# Fitting a minibinder to a DUF982 protein

An arginine projects from a helix of the target, a DUF982 domain-containing protein from Pseudomonadota, and meets two acidic side chains of an 88-residue minibinder. Beside it, the binder's second and third helices cover a largely nonpolar surface. All structures and binding outcomes here come from prediction, and none was measured.

Target sequence: MNDRMFDSPVFIKNGNNFIQEIACLEDALEFLYEWPKPRRTPIYHTAVRACQHAFQSDYPLAFAKSAFEGFARSAKVLEELAVPPAWMTSRNSGHGGKVA

Starting binder: MAKKKYSWKAAKKAIKEEMKKQVKKIAKKVNPKQLKAFKALIPFLDIFLEVLEDLAEESDDDEVDEDAFEEILKDAEFFIEMFKELLA

Structure prediction before any mutation:
């Protein structure tokens, strides 16, 4: 199964002042499925369904990305910097990863 | 004290009507270059409305309290702003 790649990544703030990169539909769905049940709002469910439809090729990928961004904004976890500093997007995390 | 309560039917209807009103206002300002994007956003609105239906079905109570209604309104407002941003 090929990942459906976004035209640009969505950047998500995590609780450790680091940025998680969401580059494709699979990343987005994994993030959404881990989201706490008490915080699952109508916007959350809309994003899940938009991404599921796009995964099945029933919905434009760009609009699924926008729905995910809308969810992340409503949940206050969207990093809205146009170009985050590289140290903020380390895949090795800020605790045990390479130091900038 | 006693919080104001809304039926799910009334809350859903109010939100649906307001969202249709806002989308209709946006539609009057759509130029031909934006038309393709606007038409693609209509299914997104339909998805949000489907979500409201499903949330009403999950409730054991036919009523929604004021706090829950306000949260749904905030989500609808975020949806409309995202709609506008995608067209800009």
């Amino acid at each position: 199964m090929n990942d459906r790649m976004f035209d640009s990544p969505v950047f998500i703030k995590n609780g450790n002042n680091f940025i998680q990169e969401i580059a494709c539909l699979e990343d987005a769905l994994e993030f959404l499925y881990e989201w706490p049940k008490p915080r699952r709002t109508p916007i959350y469910h809309t994003a899940v369904r938009a991404c599921q439809h796009a995964f099945q090729s029933d919905y434009p990928l760009a609009f699924a990305k926008s729905a995910f961004e809308g969810f992340a904004r409503s949940a206050k976890v969207l990093e809205e910097l146009a170009v985050p500093p590289a140290w903020m997007t380390s895949r090795n995390s800020g605790h045990g990863g390479k130091v900038a | 004290m006693a919080k104001k309560k809304y039926s799910w039917k009334a809350a859903k209807k109010a939100i649906k009507e307001e969202m249709k009103k806002q989308v209709k206002k946006i539609a009057k300002k759509v130029n031909p270059k934006q038309l393709k994007a606007f038409k693609a956003l209509i299914p997104f609105l339909d998805i949000f409305l489907e979500v409201l239906e499903d949330l009403a079905e999950e409730s054991d109570d036919d009523e929604v309290d004021e706090d829950a209604f306000e949260e749904i309104l905030k989500d609808a407002e975020f949806f409309i702003e995202m709609f506008k941003e995608l067209l800009a």

Each variant makes replacements in the best design so far and is compared with it.

## Around target R49, P42 and I43

Binder D54 forms a salt bridge with target R49, and binder D75 rests against target P42 and I43. Do D54I and D75I tend to improve or spoil binding? They are predicted to spoil it. No reliable pose emerges, so contacts cannot explain why.

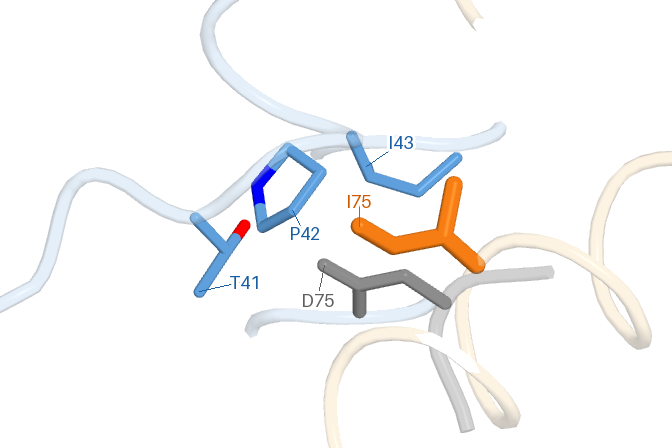
D75I overlaid on the earlier pose near target T41, P42 and I43, with the old side chain gray, the new orange and target residues blue. Only one of the repeated predictions is pictured each time, with dashes for its possible hydrogen bonds; the discussion ignores those that don't recur across predictions.

Binder V51 nestles among target P42, H45 and R49. How does V51D fare together with D75F, beside target I43? Predicted binding is impaired, again without a trustworthy pose. Burying a charge in place of valine may contribute.

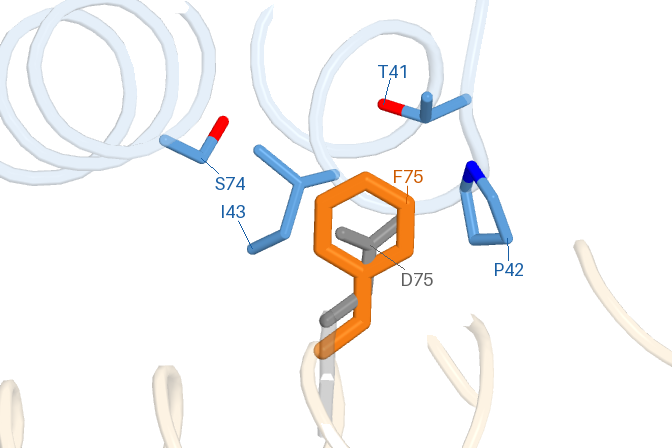
D75F overlaid on the earlier pose, with target T41, P42, I43 and S74.

## The middle of the interface

Binder M82 touches target S66, A67 and G70, while binder K36 and L52 make no lasting contact. Do K36P, L52I and M82F bring a gain, a loss or no real change? A predicted gain, and all three are kept. F82 spans target S66, E69, G70 and R73, I52 reaches target P42, and P36 has no stable partner. The flat ring probably suits the helix surface that glycine leaves open, though its contribution is not isolated.

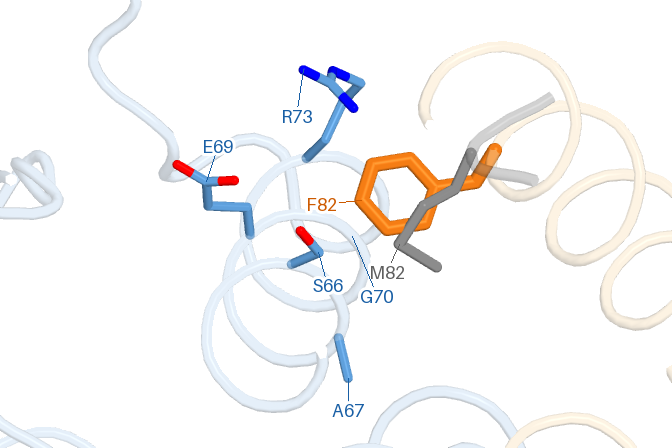
M82F with target S66, A67, E69, G70 and R73.

Binder F44 contacts target T46 and A67, and binder F79 grazes target I43. Is binding impaired by F44L and F79L? Not at all: predicted binding is greatly enhanced, and both carry forward. L44 keeps the same partners, L79 settles against target I43, and binder F83 gains target S66. The smaller, more flexible leucines may let the helices seat more closely.

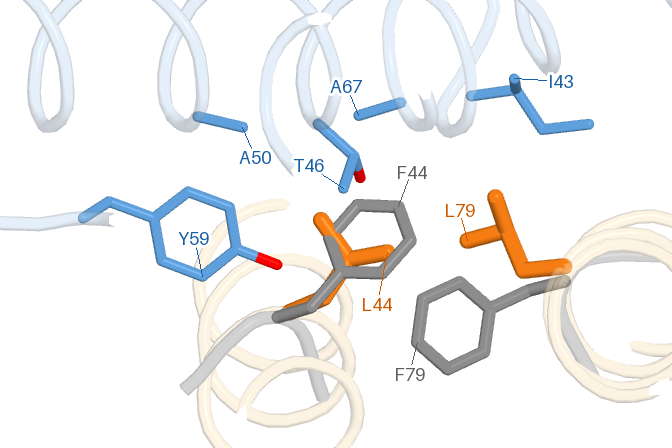
F44L and F79L with target I43, T46, A50, Y59 and A67.

Binder I47 lies against target T46, R49, A50 and H53, a turn from V51 on target P42, H45 and R49. Do I47L and V51S reduce binding? Yes, sharply in the prediction. L47 loses target T46, while S51 loses target R49 but hydrogen-bonds to the backbone of P42. That bond seems a poor exchange for snug nonpolar packing.

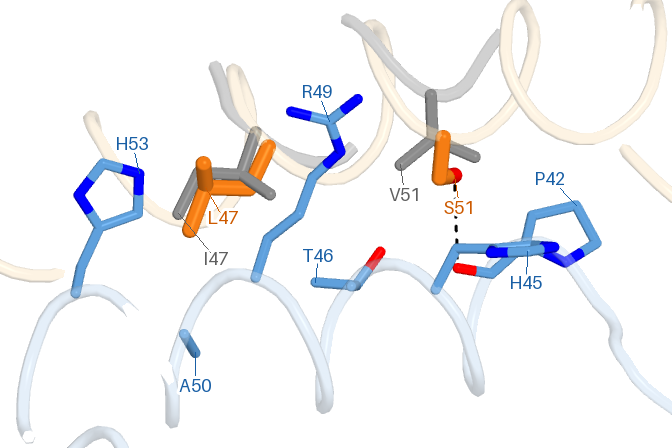
I47L and V51S with target P42, H45, T46, R49, A50 and H53.

## Beside target G70 and R73

Binder F78 covers target I43, G70, R73 and S74, next to F82 on target S66, E69, G70 and R73. Are F78H and F82S likely to be harmful? Yes, binding is expected to weaken. H78 loses target I43, and S82 hydrogen-bonds to target R73 and the G70 backbone. These polar contacts apparently cannot replace two hydrophobic rings.

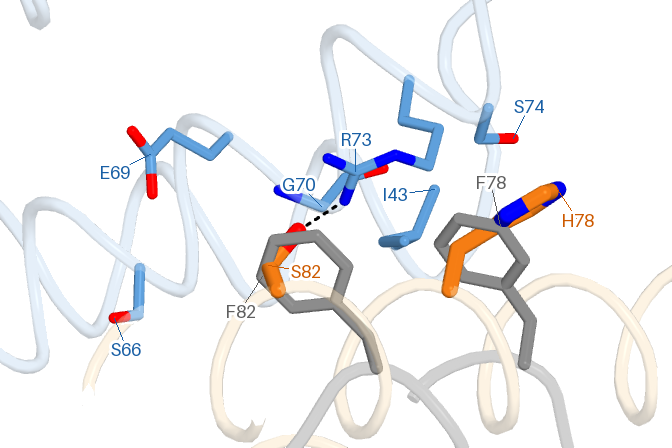
F82S and F78H with target I43, S66, E69, G70, R73 and S74.

In the best design so far, P36 touches target F63, and F78 reaches from target I43 to S74. Do P36R and F78Y help or hurt? They hurt modelled binding. R36 only brushes target F63, and Y78 loses target G70. The added hydroxyl may displace the ring, though either replacement could be responsible.

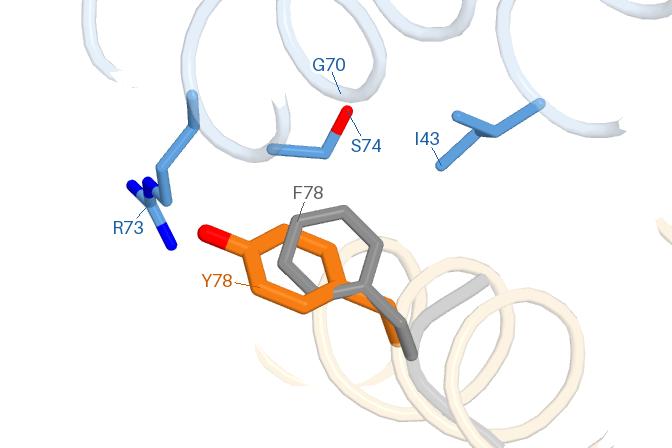
F78Y with target I43, G70, R73 and S74.

Binder E85 forms a salt bridge with target R73, which binder F78 also touches. What is the outcome of F78Q and E85Q? Weaker predicted binding. Q78 scarcely reaches target R73 and S74, and Q85 holds R73 through a neutral hydrogen bond. Lost packing and lost charge attraction are both plausible costs.

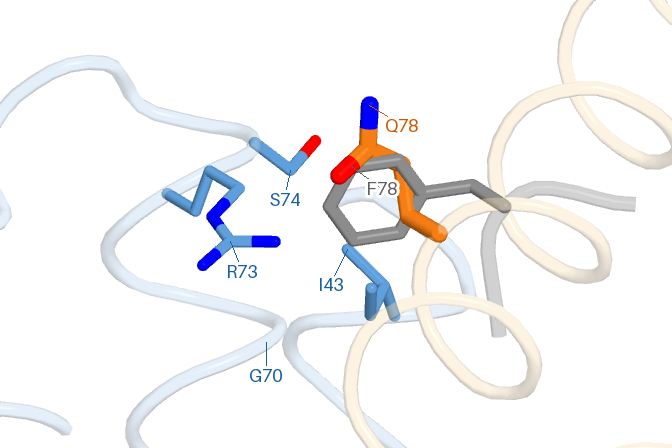
F78Q with target I43, G70, R73 and S74.

Binder F48 touches target P42 and T46, binder E50 pairs with target R49, and binder F78 covers target I43 and G70. Say we introduce F48H, E50D and F78W: gain, loss or neither? A large computed loss. H48 adds a hydrogen bond to target T46, but the shorter D50 loses the salt bridge, and W78 retains only target R73 and S74. Tryptophan may be too bulky here.

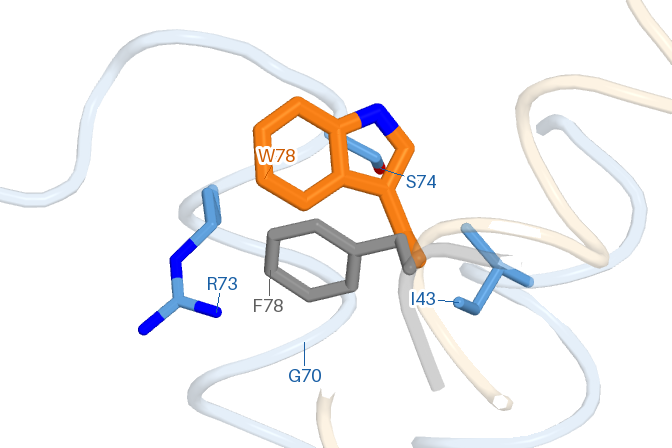
F78W with target I43, G70, R73 and S74, the old binder overlaid on the new pose.

## From target Y59 to P42

Binder P43 rests on target Y59, while binder I72 has no consistent partner. Is binding impaired by P43F and I72F? No, it is predicted to improve, and both are kept. F43 touches target H53 as well as Y59, F72 reaches target P42, and binder F83 gains target F63. The rings probably extend packing at opposite ends of the interface.

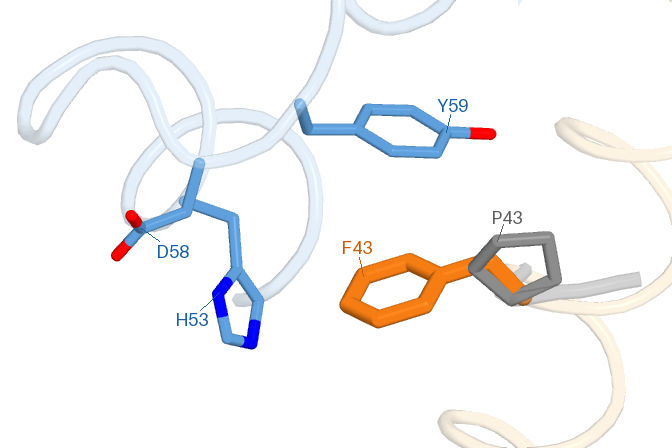
P43F with target H53, D58 and Y59.

Binder V51 sits among target P42, H45 and R49, and binder D54 pairs with that arginine. Do V51S and D54E reduce binding? Yes, modelled binding falls steeply. E54 keeps the salt bridge, but S51 touches only target P42, and binder I47 loses target A50 and H53. Valine may help seat this whole stretch of helix.

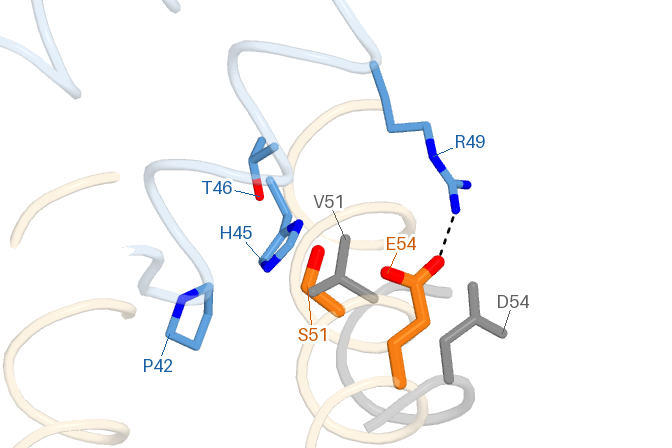
V51S and D54E with target P42, H45, T46 and R49.

Binder F43 contacts target H53 and Y59, while D54 pairs with target R49. Are F43T and D54Y likely to do harm? No, they are predicted to be about neutral, and are not adopted. T43 keeps target Y59, and Y54 skims target H45 and R49. This salt bridge appears dispensable, unless the two replacements offset each other.

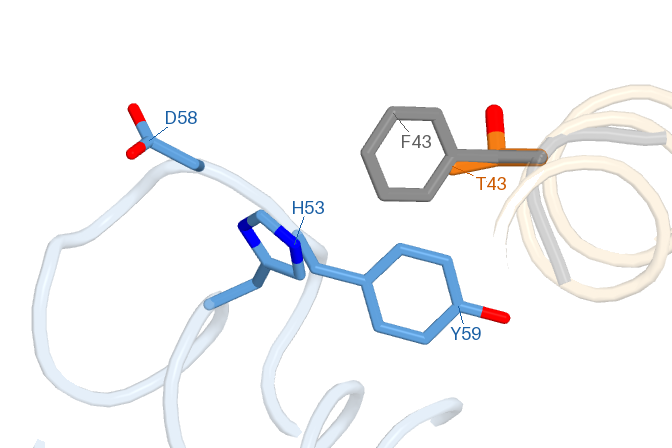
F43T with target H53, D58 and Y59.

Binder A40 touches target Y59 and F63, with a backbone hydrogen bond to Y59, while V51 meets target P42, H45 and R49. Do A40S and V51S improve or spoil binding? They spoil it badly in the prediction. S40 preserves its contacts and S51 hydrogen-bonds to target T46, but target R49 loses its packing against position 51, and binder E85 loses its salt bridge. Serine again seems an inadequate substitute for valine.

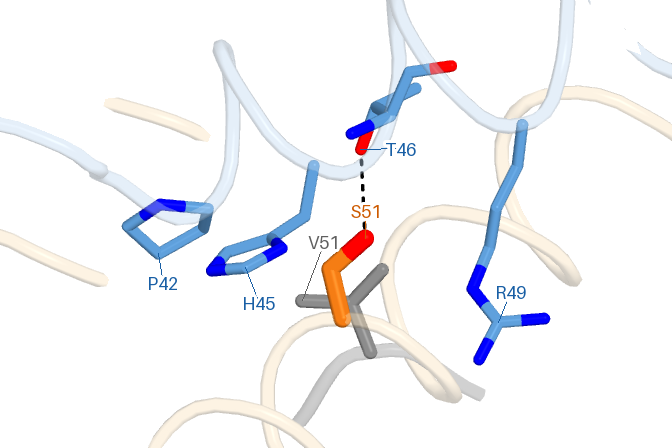
V51S with target P42, H45, T46 and R49.

Binder L44 touches target T46, a turn from A40 on target Y59 and F63. How do A40L and L44P fare? Computed binding is impaired. L40 loses target Y59, P44 shifts to target F63 and A67, and binder F43 and I47 both leave target H53. Proline may distort the helix, or leucine may crowd a tight spot.

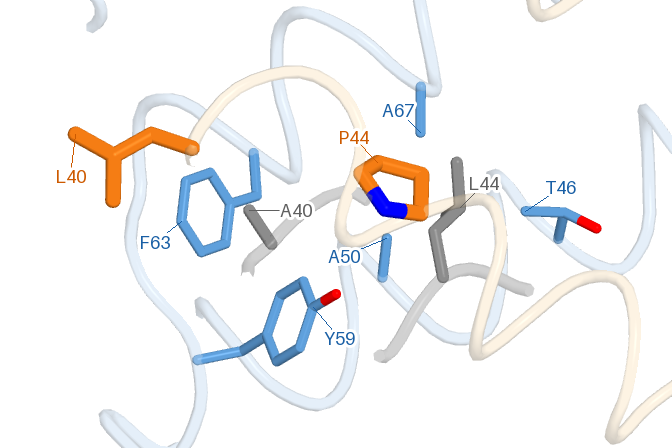
L44P and A40L with target T46, A50, Y59, F63 and A67.

Binder L55 grazes target P42, close to where V51 and D54 meet target R49. Suppose we combine V51S, D54E and L55V: gain, loss or no change? A predicted loss. S51 and V55 both contact target P42 and E54 keeps the salt bridge, yet binder I47 again leaves target A50 and H53. The drop is milder than with V51S and D54E alone, suggesting that V55 partly compensates.

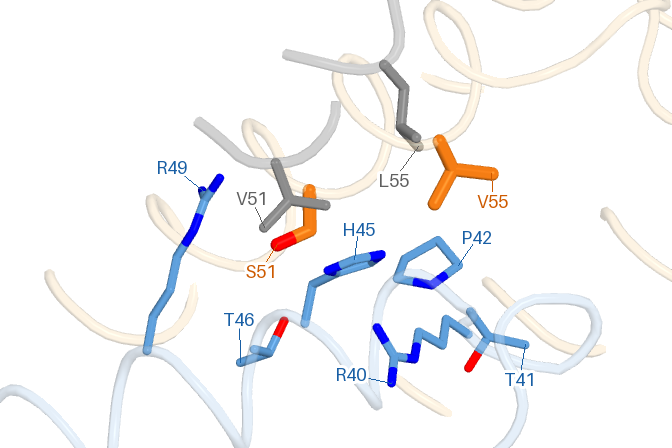
V51S and L55V with target P42, H45, T46 and R49.

## Between target I43 and R73

Binder F78 lies across target I43, G70, R73 and S74, and E85 pairs with target R73. Is binding impaired by F78A and E85R? Yes, according to the prediction. A78 hardly reaches target I43 and G70, while R85 puts a positive charge near target R73. A packing gap and charge repulsion probably both count against it.

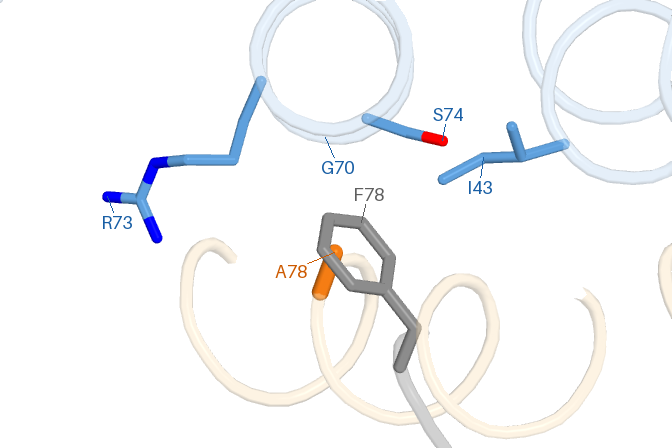
F78A with target I43, G70, R73 and S74.

## The whole interface

The best design overall carries K36P, P43F, F44L, L52I, I72F, F79L and M82F. It has a confidently modelled interface and is predicted to bind far better than the start.

Final binder: MAKKKYSWKAAKKAIKEEMKKQVKKIAKKVNPKQLPAFKALIFLLDIFLEVIEDLAEESDDDEVDEDAFEEFLKDAEFLIEFFKELLA

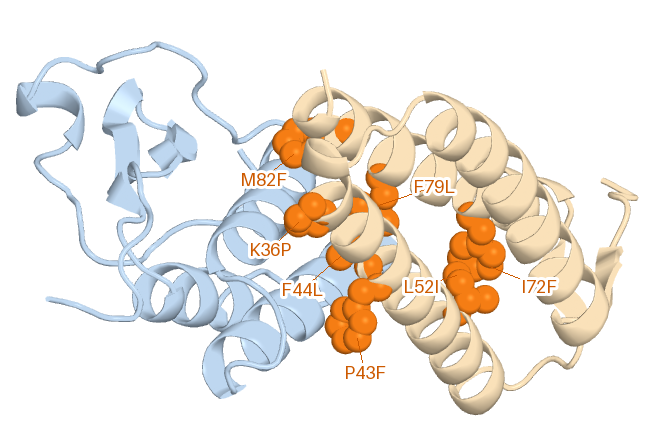
The final complex, with the target pale blue, the binder pale orange and side chains that differ from the start as orange spheres.

The predictions favor a closely fitted hydrophobic face, though replacements always came in groups, so individual roles are inferred. On binder helix 2, they favor isoleucine at 47 and valine at 51 against the target stretch from P42 to H53, leucine at 44, and a small residue at 40 beside target Y59. On helix 3, they favor phenylalanines at 78 and 82 over target G70, and leucine at 79 against target I43. Rings at binder 43 and 72 may extend the edges, while glutamates at 50 and 85 complement target R49 and R73.

They disfavor serine or aspartate at binder 51, smaller, bulkier or more polar substitutes for phenylalanine at 78, proline at 44, and a positive charge facing target R73. Here, new hydrogen bonds are not predicted to make up for lost nonpolar packing.